The binder covered a mostly helical surface on a putative lipoprotein from Geobacteraceae, where leucine side chains lay among glutamates, glutamines and other polar residues. Such a surface offers both nonpolar patches to cover and polar groups to pair with. The binder was a nanobody of 121 residues, numbered here sequentially along the chain and not by an antibody scheme. All structures and binding outcomes below were estimated by computation, and none was measured.

Target sequence: MKKSALLMMLFLALATACSSGEDKSKELFQTAQLEENQNNIEHAKQLYKEIVTKYPKSKLAKQAQERLDSL

Starting nanobody: QVQLVESGGGSVQAGGSLRLSCAASGYIENIVGMAWFRQAPGKGDERVAVIMRITGNTNYADSVKGRFTISQDNAKNTVYLQMNSLKPEDTALYYCASFDPGSRSGTYNNWGQGTQVTVSS

Here is the predicted structure of the unmutated complex.
């Protein structure tokens, strides 16, 4: 296999992994927002904490930390 | 549009078990999570359990922890509630709900009609 084809396959795998982590962090964030609006604050905090700890590079990690700090 | 259909309710003696199912159909690809609620006579609604579709994370009401288990089969678009060690106070109409936060509503958007669970002492 050519090096450029291998790099392309590796990049695609990393992009897929980032998308999967982004999908999981989005799900957690959307659920946490639901939990806040339903006054389930302890569960909302758990979900925001999971985003920050498991998905620190997610676009939502900063927003999750801000929500944690406000709760 | 999403339809939710519950099944598996019935009457059991205290200490018994039941398994409820909630099958989702229609435009289900944006569902983020599903939950079981119950309404007992003379009481308000209680969310019993919730499960997140992608991560599989769960949360339970304190009243059912250790006795009830929520699970999902995403290939069948079905969520289950395994209810063990049933008590007369578990008698209620059990119904499922889903949320698809597309417009960031922060609410459950779809509701089933429910299945009755009756626990005799």
């Amino acid at each position: 296999m050519k090096k450029s084809a291998l790099l392309m396959m590796l990049f695609l795998a990393l992009a897929t992994a980032c998308s999967s982590g982004e999908d999981k962090s989005k799900e957690l964030f959307q659920t946490a927002q639901l939990e806040e609006n339903q006054n389930n604050i302890e569960h909302a905090k758990q979900l925001y904490k999971e985003i920050v700890t498991k998905y620190p590079k997610s676009k939502l990690a900063k927003q999750a930390q801000e929500r944690l700090d406000s709760l | 549009q999403v339809q939710l259909v519950e099944s598996g309710g019935g009457s059991v003696q205290a200490g018994g078990s039941l398994r409820l199912s909630c099958a989702a159909s229609g435009y289900i690809e944006n569902i983020v999570g599903m939950a079981w609620f119950r309404q007992a006579p003379g009481k308000g609604d209680e969310r019993v359990a919730v499960i997140m579709r992608i991560t599989g994370n769960t949360n339970y009401a304190d009243s059912v922890k250790g006795r009830f288990t929520i699970s999902q089969d995403n290939a069948k678009n079905t969520v289950y509630l395994q209810m063990n060690s049933l008590k007369p106070e578990d008698t209620a109409l059990y119904y499922c709900a889903s949320f698809d936060p597309g417009s960031r509503s922060g609410t459950y958007n779809n509701w089933g009609q429910g299945t009755q669970v009756t626990v005799s002492s």

In the starting model, the nanobody's CDR2 loop gathered around the target's Glu27 and reached out to Lys24, Leu28, Thr31, His43, Leu47 and Glu50. CDR3 lay over the target's Gln30, Thr31, Leu34 and Gln38. CDR1 also touched Glu27, and the nanobody's framework residue Arg47 formed a salt bridge with the target's Glu35. Each mutant carried one change to the running best, which at first was this starting design.

The Met52→Gln mutant, in CDR2, showed a large loss in predicted affinity. The binder's methionine had packed against the target's Glu27, Thr31 and Leu47, whereas with glutamine no reliable bound arrangement emerged. The two side chains have a similar reach, but glutamine ends in an amide that needs hydrogen-bond partners. It was probably a poor substitute in a partly nonpolar site, and methionine stayed.

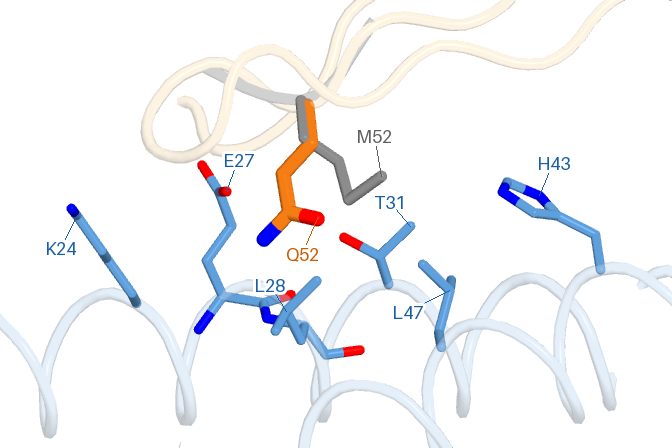
Met52→Gln laid onto the earlier design's pose near the target's Glu27, Thr31 and Leu47, with the old side chain gray, the new one orange and target residues blue. In every panel, a dashed line is a polar contact in that particular model; the text counts only contacts that most of the models share.

The computed call for Phe99→Tyr, in CDR3, was a gain in binding. Phenylalanine had rested on the target's Thr31 and Leu34, and tyrosine kept only the Leu34 contact, so the contacts did not explain the improvement. One possibility is that the added hydroxyl suited the polar surroundings while the ring still covered the leucine. This mutant became the running best.

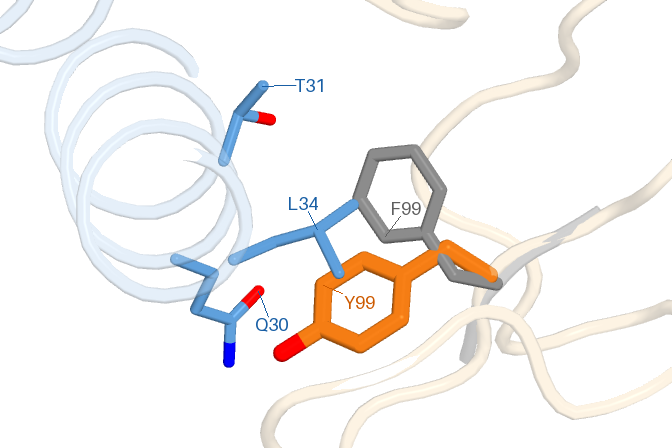
Phe99→Tyr beside the target's Gln30, Thr31 and Leu34.

As for Tyr99→Asp, the binder was predicted to bind far worse. Tyrosine had covered the target's Leu34, but the aspartate mutant could not be placed on the target with confidence. A short, charged side chain offers a leucine little to pack against, and its negative charge may also have been unwelcome on a face bearing several glutamates. Tyrosine was retained.

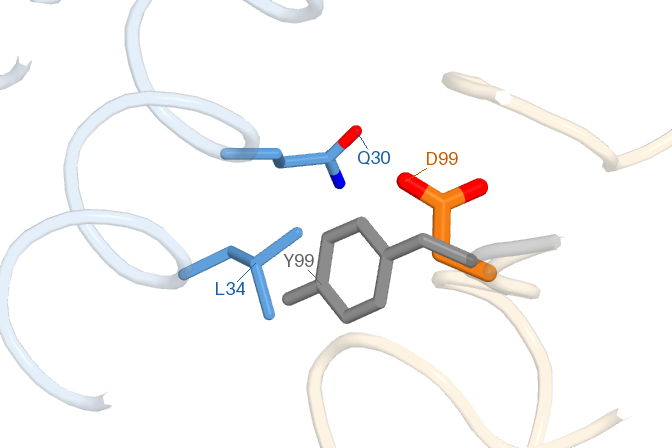
Tyr99→Asp superimposed on the earlier design's pose, with the target's Gln30 and Leu34.

Predicted binding strength for Val32→Arg, in CDR1, was lower than for the running best. Both valine and arginine packed against the target's Glu27. Although a positive charge beside a glutamate looks attractive, no salt bridge appeared in the model. The longer side chain may have added bulk and a cost of shedding water without gaining a partner, and the change was dropped.

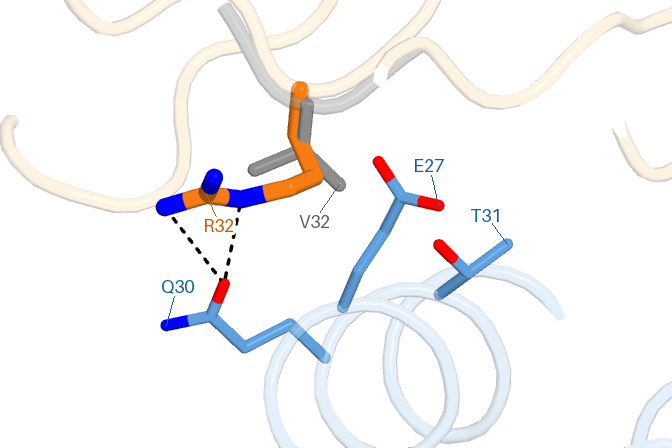
Val32→Arg next to the target's Glu27, Gln30 and Thr31.

The modelled consequence of Ile54→Arg, in CDR2, was greatly weakened binding. Like isoleucine, arginine packed on the target's Glu27 and hydrogen-bonded to it through the backbone. However, the binder's neighbouring Arg53 lost its own backbone bond to Glu27, while Met52 gained a contact with the target's Leu28. The long, charged side chain seems to have disturbed the way the loop held the glutamate, so isoleucine stayed.

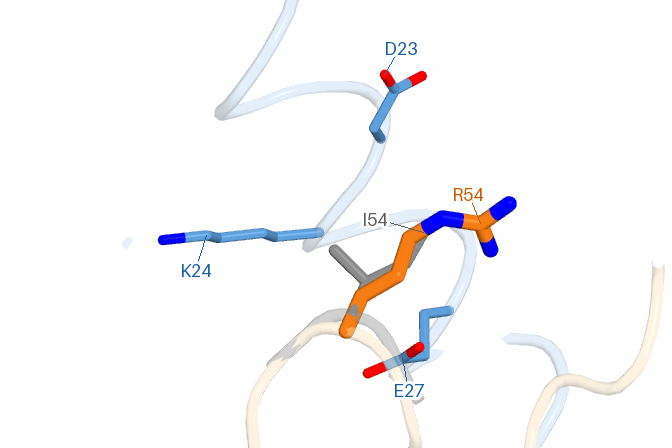
Ile54→Arg with the target's Asp23, Lys24 and Glu27.

Changing Thr107→Trp, in CDR3, brought a steep fall in predicted affinity. Threonine had only grazed the target's Leu34 and Gln38, and tryptophan merely brushed Leu34. With so little contact either way, the cause was unclear, though the large ring may have been hard for the loop to accommodate. The mutant was set aside.

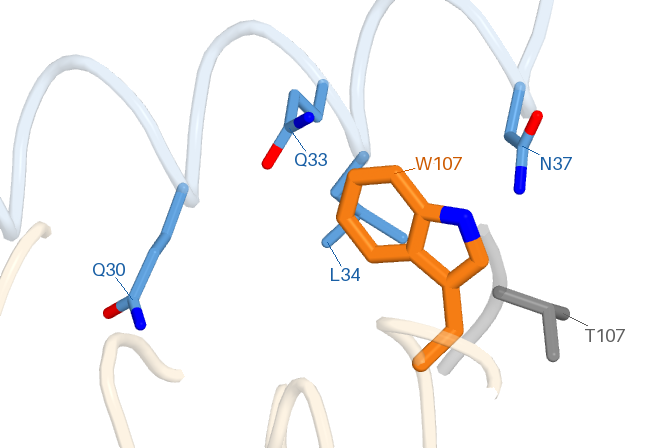
Thr107→Trp, with the old binder laid onto the new pose, near the target's Gln30, Gln33, Leu34 and Asn37.

For Ile54→Val, the prediction was a loss of binding. Valine preserved both the packing and the backbone bond to the target's Glu27 and also touched Lys24. Elsewhere, the binder's Val32 gained a contact with Gln30, and its Thr55 gained one with Glu27. These additions did not account for the decline, a reminder that more contacts need not mean a better fit. Isoleucine was kept, perhaps filling this spot better than either the smaller valine or the longer arginine.

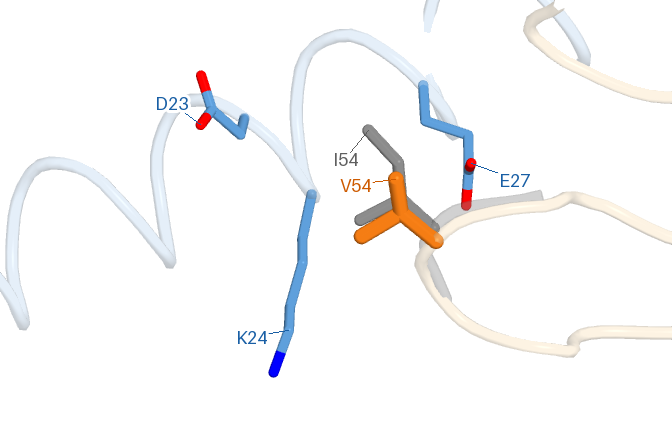
Ile54→Val alongside the target's Asp23, Lys24 and Glu27.

With Arg53→Leu, in CDR2, the binder ended up binding worse in the model. The backbone hydrogen bond from this position to the target's Glu27 survived, but the binder's Val32 no longer packed on that glutamate. Arginine had formed no salt bridge, so its value may have lain in longer-range attraction to the acidic surface or in supporting the nearby loops. It remained in place.

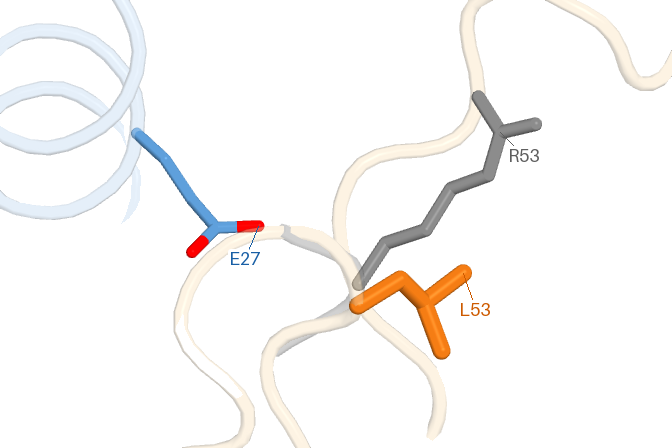
Arg53→Leu and the target's Glu27.

Binding for the Gly106→Leu mutant, in CDR3, was computed to be stronger than for the running best. Glycine had offered only a backbone hydrogen bond to the target's Gln38. Leucine kept that bond, added another from the backbone to Asn37, and packed against Gln33 and Asn37, although the binder's Val32 lost its packing on Glu27. The new side chain apparently used a surface that glycine had left uncovered, since even polar residues have carbon atoms to pack against. This became the running best, carrying Tyr99 and Leu106.

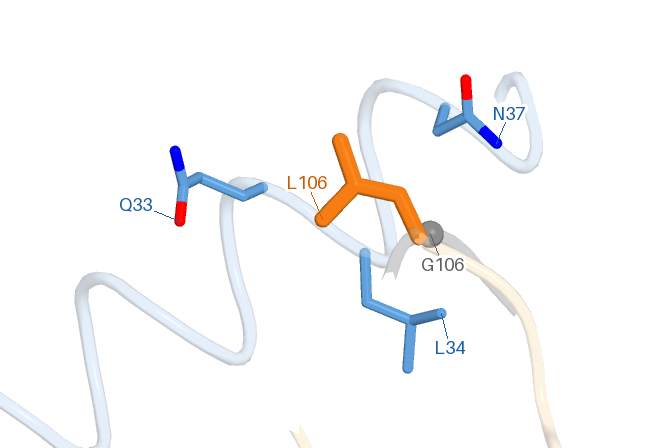
Gly106→Leu against the target's Gln33, Leu34 and Asn37.

The expected result of Tyr99→Pro was much weaker binding. Proline still touched the target's Leu34, but the binder's Pro101 lost its packing on Gln30 and Leu106 lost its backbone bond to Gln38, while Val32 picked up a contact with Gln30. Proline restricts the backbone and lacks an amide hydrogen, so it plausibly reshaped CDR3. Together with the aspartate result, this suggested that the position needed an aromatic ring, and tyrosine stayed.

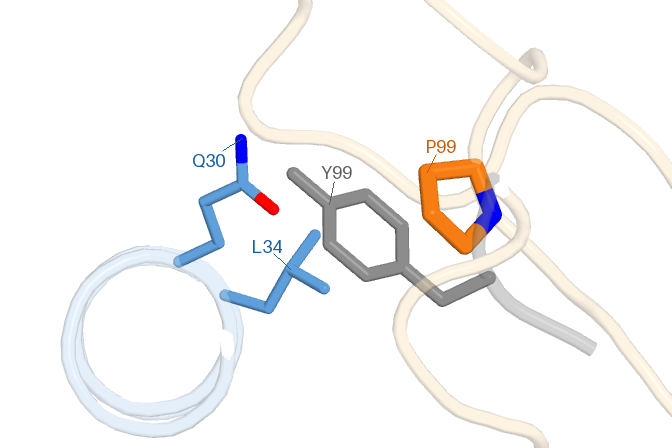
Tyr99→Pro near the target's Gln30 and Leu34.

The Val32→Gly mutant left predicted affinity about level. In the running best, valine lay only at the fringe of the target's Glu27, Gln30 and Thr31, and glycine just skimmed Glu27. Meanwhile the binder's Tyr99 gained packing and a hydrogen bond with Thr31, and Leu106 reached Leu34. Valine thus seemed to contribute little, even though arginine had been unfavorable here. With no clear advantage, glycine was not carried forward.

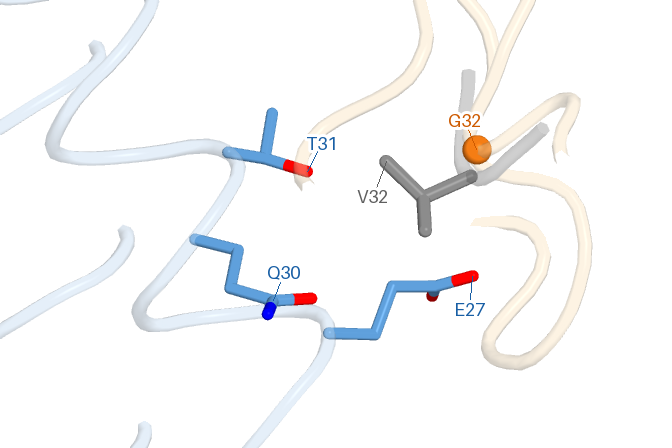
Val32→Gly with the target's Glu27, Gln30 and Thr31.

The computed verdict on Thr55→Ile, in CDR2, was a loss of affinity. Isoleucine kept threonine's packing on the target's Lys24 and Leu28 and its backbone bond to Glu27, but had no hydroxyl to make the side-chain hydrogen bond to that glutamate. The binder's Met52 also lost touch with the target's Leu47, while Tyr99 gained a contact with Gln30. The missing hydrogen bond was the likeliest cause, and threonine was retained.

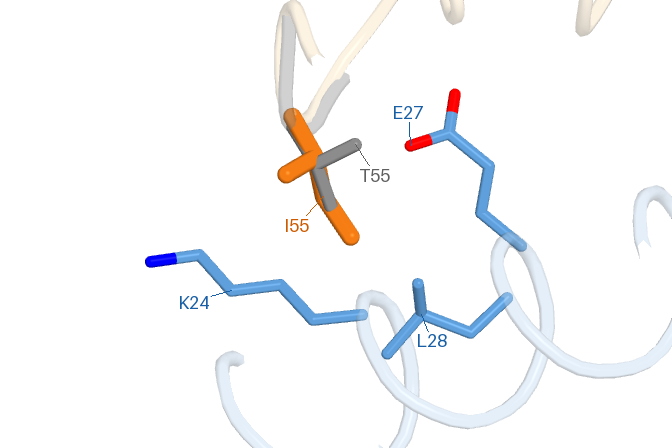
Thr55→Ile among the target's Lys24, Glu27 and Leu28.

As for Tyr108→Asn, in CDR3, modelled binding was far poorer. Tyrosine had packed against the target's Leu34, and with asparagine the prediction settled on no dependable complex. A small amide probably could not replace the broad ring over that leucine. The running best was unchanged.

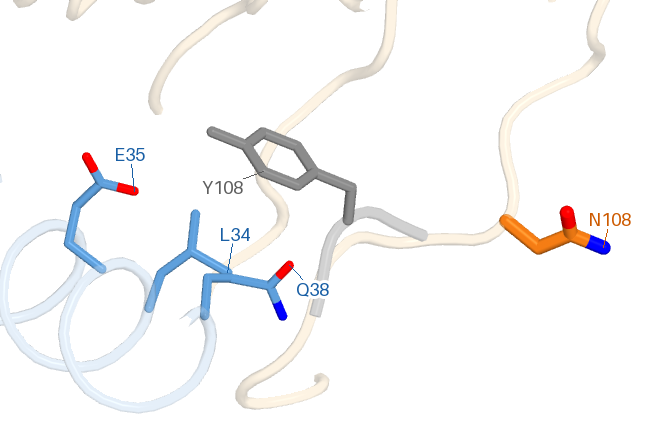
Tyr108→Asn placed on the earlier design's pose, with the target's Leu34, Glu35 and Gln38.

Predicted binding strength for Tyr108→Phe was far below that of the running best. Phenylalanine still packed on the target's Leu34, but the binder's Leu106 lost its backbone bond to Gln38. The ring alone was therefore not enough. The hydroxyl may have helped to position CDR3 or suited the nearby polar groups, although it had shown no hydrogen bond to the target, and the contacts only partly explained so large a drop. Tyrosine stayed.

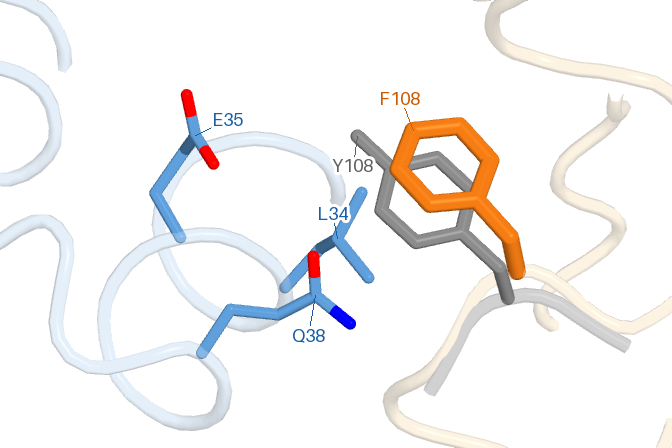
Tyr108→Phe beside the target's Leu34, Glu35 and Gln38.

Under Thr107→Asn, binding was predicted to be roughly preserved. Where threonine had made only glancing contact with the target's Leu34 and Gln38, asparagine formed a hydrogen bond to Gln38. An exposed hydrogen bond often gains little because it replaces bonds to water, which may have been the case here. The position seemed to accept small polar residues far more readily than tryptophan, and threonine was kept.

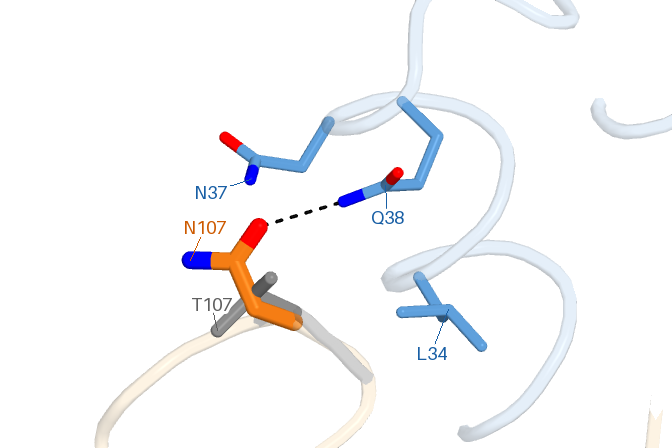
Thr107→Asn near the target's Leu34, Asn37 and Gln38.

The Tyr108→Lys mutant gave a large drop in expected affinity. In place of tyrosine's packing on the target's Leu34, there was no trustworthy binding pose to examine. Lysine might have complemented the target's nearby Glu35, but a flexible, charged chain apparently could not stand in for the ring and hydroxyl together. Tyrosine again remained.

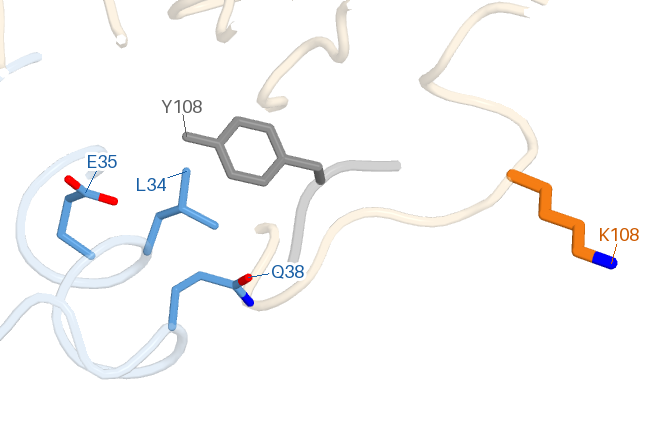
Tyr108→Lys overlaid on the earlier design's pose, with the target's Leu34, Glu35 and Gln38.

The prediction for Val50→Ile, in CDR2, was a gain in binding. Valine had lightly touched the target's Glu35 and His43, and isoleucine extended this faint contact to Thr31 and Leu34. The binder's Thr107 also gained a hydrogen bond to Gln38. The extra carbon may have filled a small gap and helped the loops settle, though such light contacts left the reason uncertain. The change was adopted.

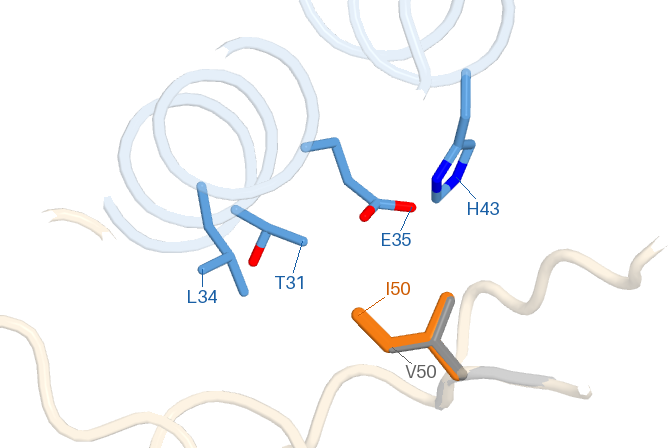
Val50→Ile with the target's Thr31, Leu34, Glu35 and His43.

The best design overall combined Val50→Ile, Phe99→Tyr and Gly106→Leu. It was predicted to bind far better than the starting nanobody, and its interface was modelled with confidence.

Final nanobody: QVQLVESGGGSVQAGGSLRLSCAASGYIENIVGMAWFRQAPGKGDERVAIIMRITGNTNYADSVKGRFTISQDNAKNTVYLQMNSLKPEDTALYYCASYDPGSRSLTYNNWGQGTQVTVSS

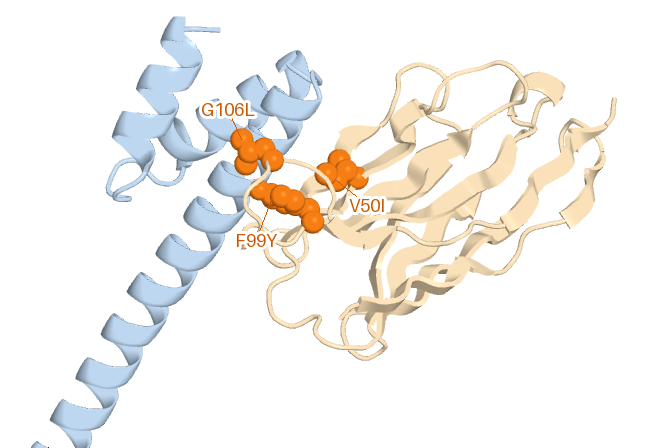
The whole final complex, with the target pale blue, the binder pale orange and the side chains that differ from the start shown as orange spheres.

The predictions favored a binder that held two neighbouring parts of this surface, one around the target's Glu27 and the other around its Leu34. At Glu27, they favored backbone hydrogen bonds from the binder's Arg53, Ile54 and Thr55, with a hydroxyl at 55, a nonpolar side chain of isoleucine's size at 54, and arginine over leucine at 53. Beside these, the flexible, nonpolar Met52 covered the target's Leu28, Thr31 and Leu47.

Around the target's Leu34, the predictions favored tyrosine at binder positions 99 and 108, each doing better than phenylalanine. They also favored leucine at 106 against the target's Gln33 and Asn37, a small polar residue at 107 near Gln38, and isoleucine over valine at 50. The binder's Arg47, Asn57, Asn59 and Pro101 met the target's Glu35, Glu50, His43 and Gln30 respectively, but were never varied, so their importance remained untested.

The changes to avoid, according to the predictions, were replacing either tyrosine, putting a polar amide at 52, removing the hydroxyl at 55 and adding a bulky ring at 107. Arginine at 32 or 54 was also disfavored despite the nearby glutamate. On this surface, modest additions that left the existing packing and hydrogen bonds largely intact did better in the models than added charge.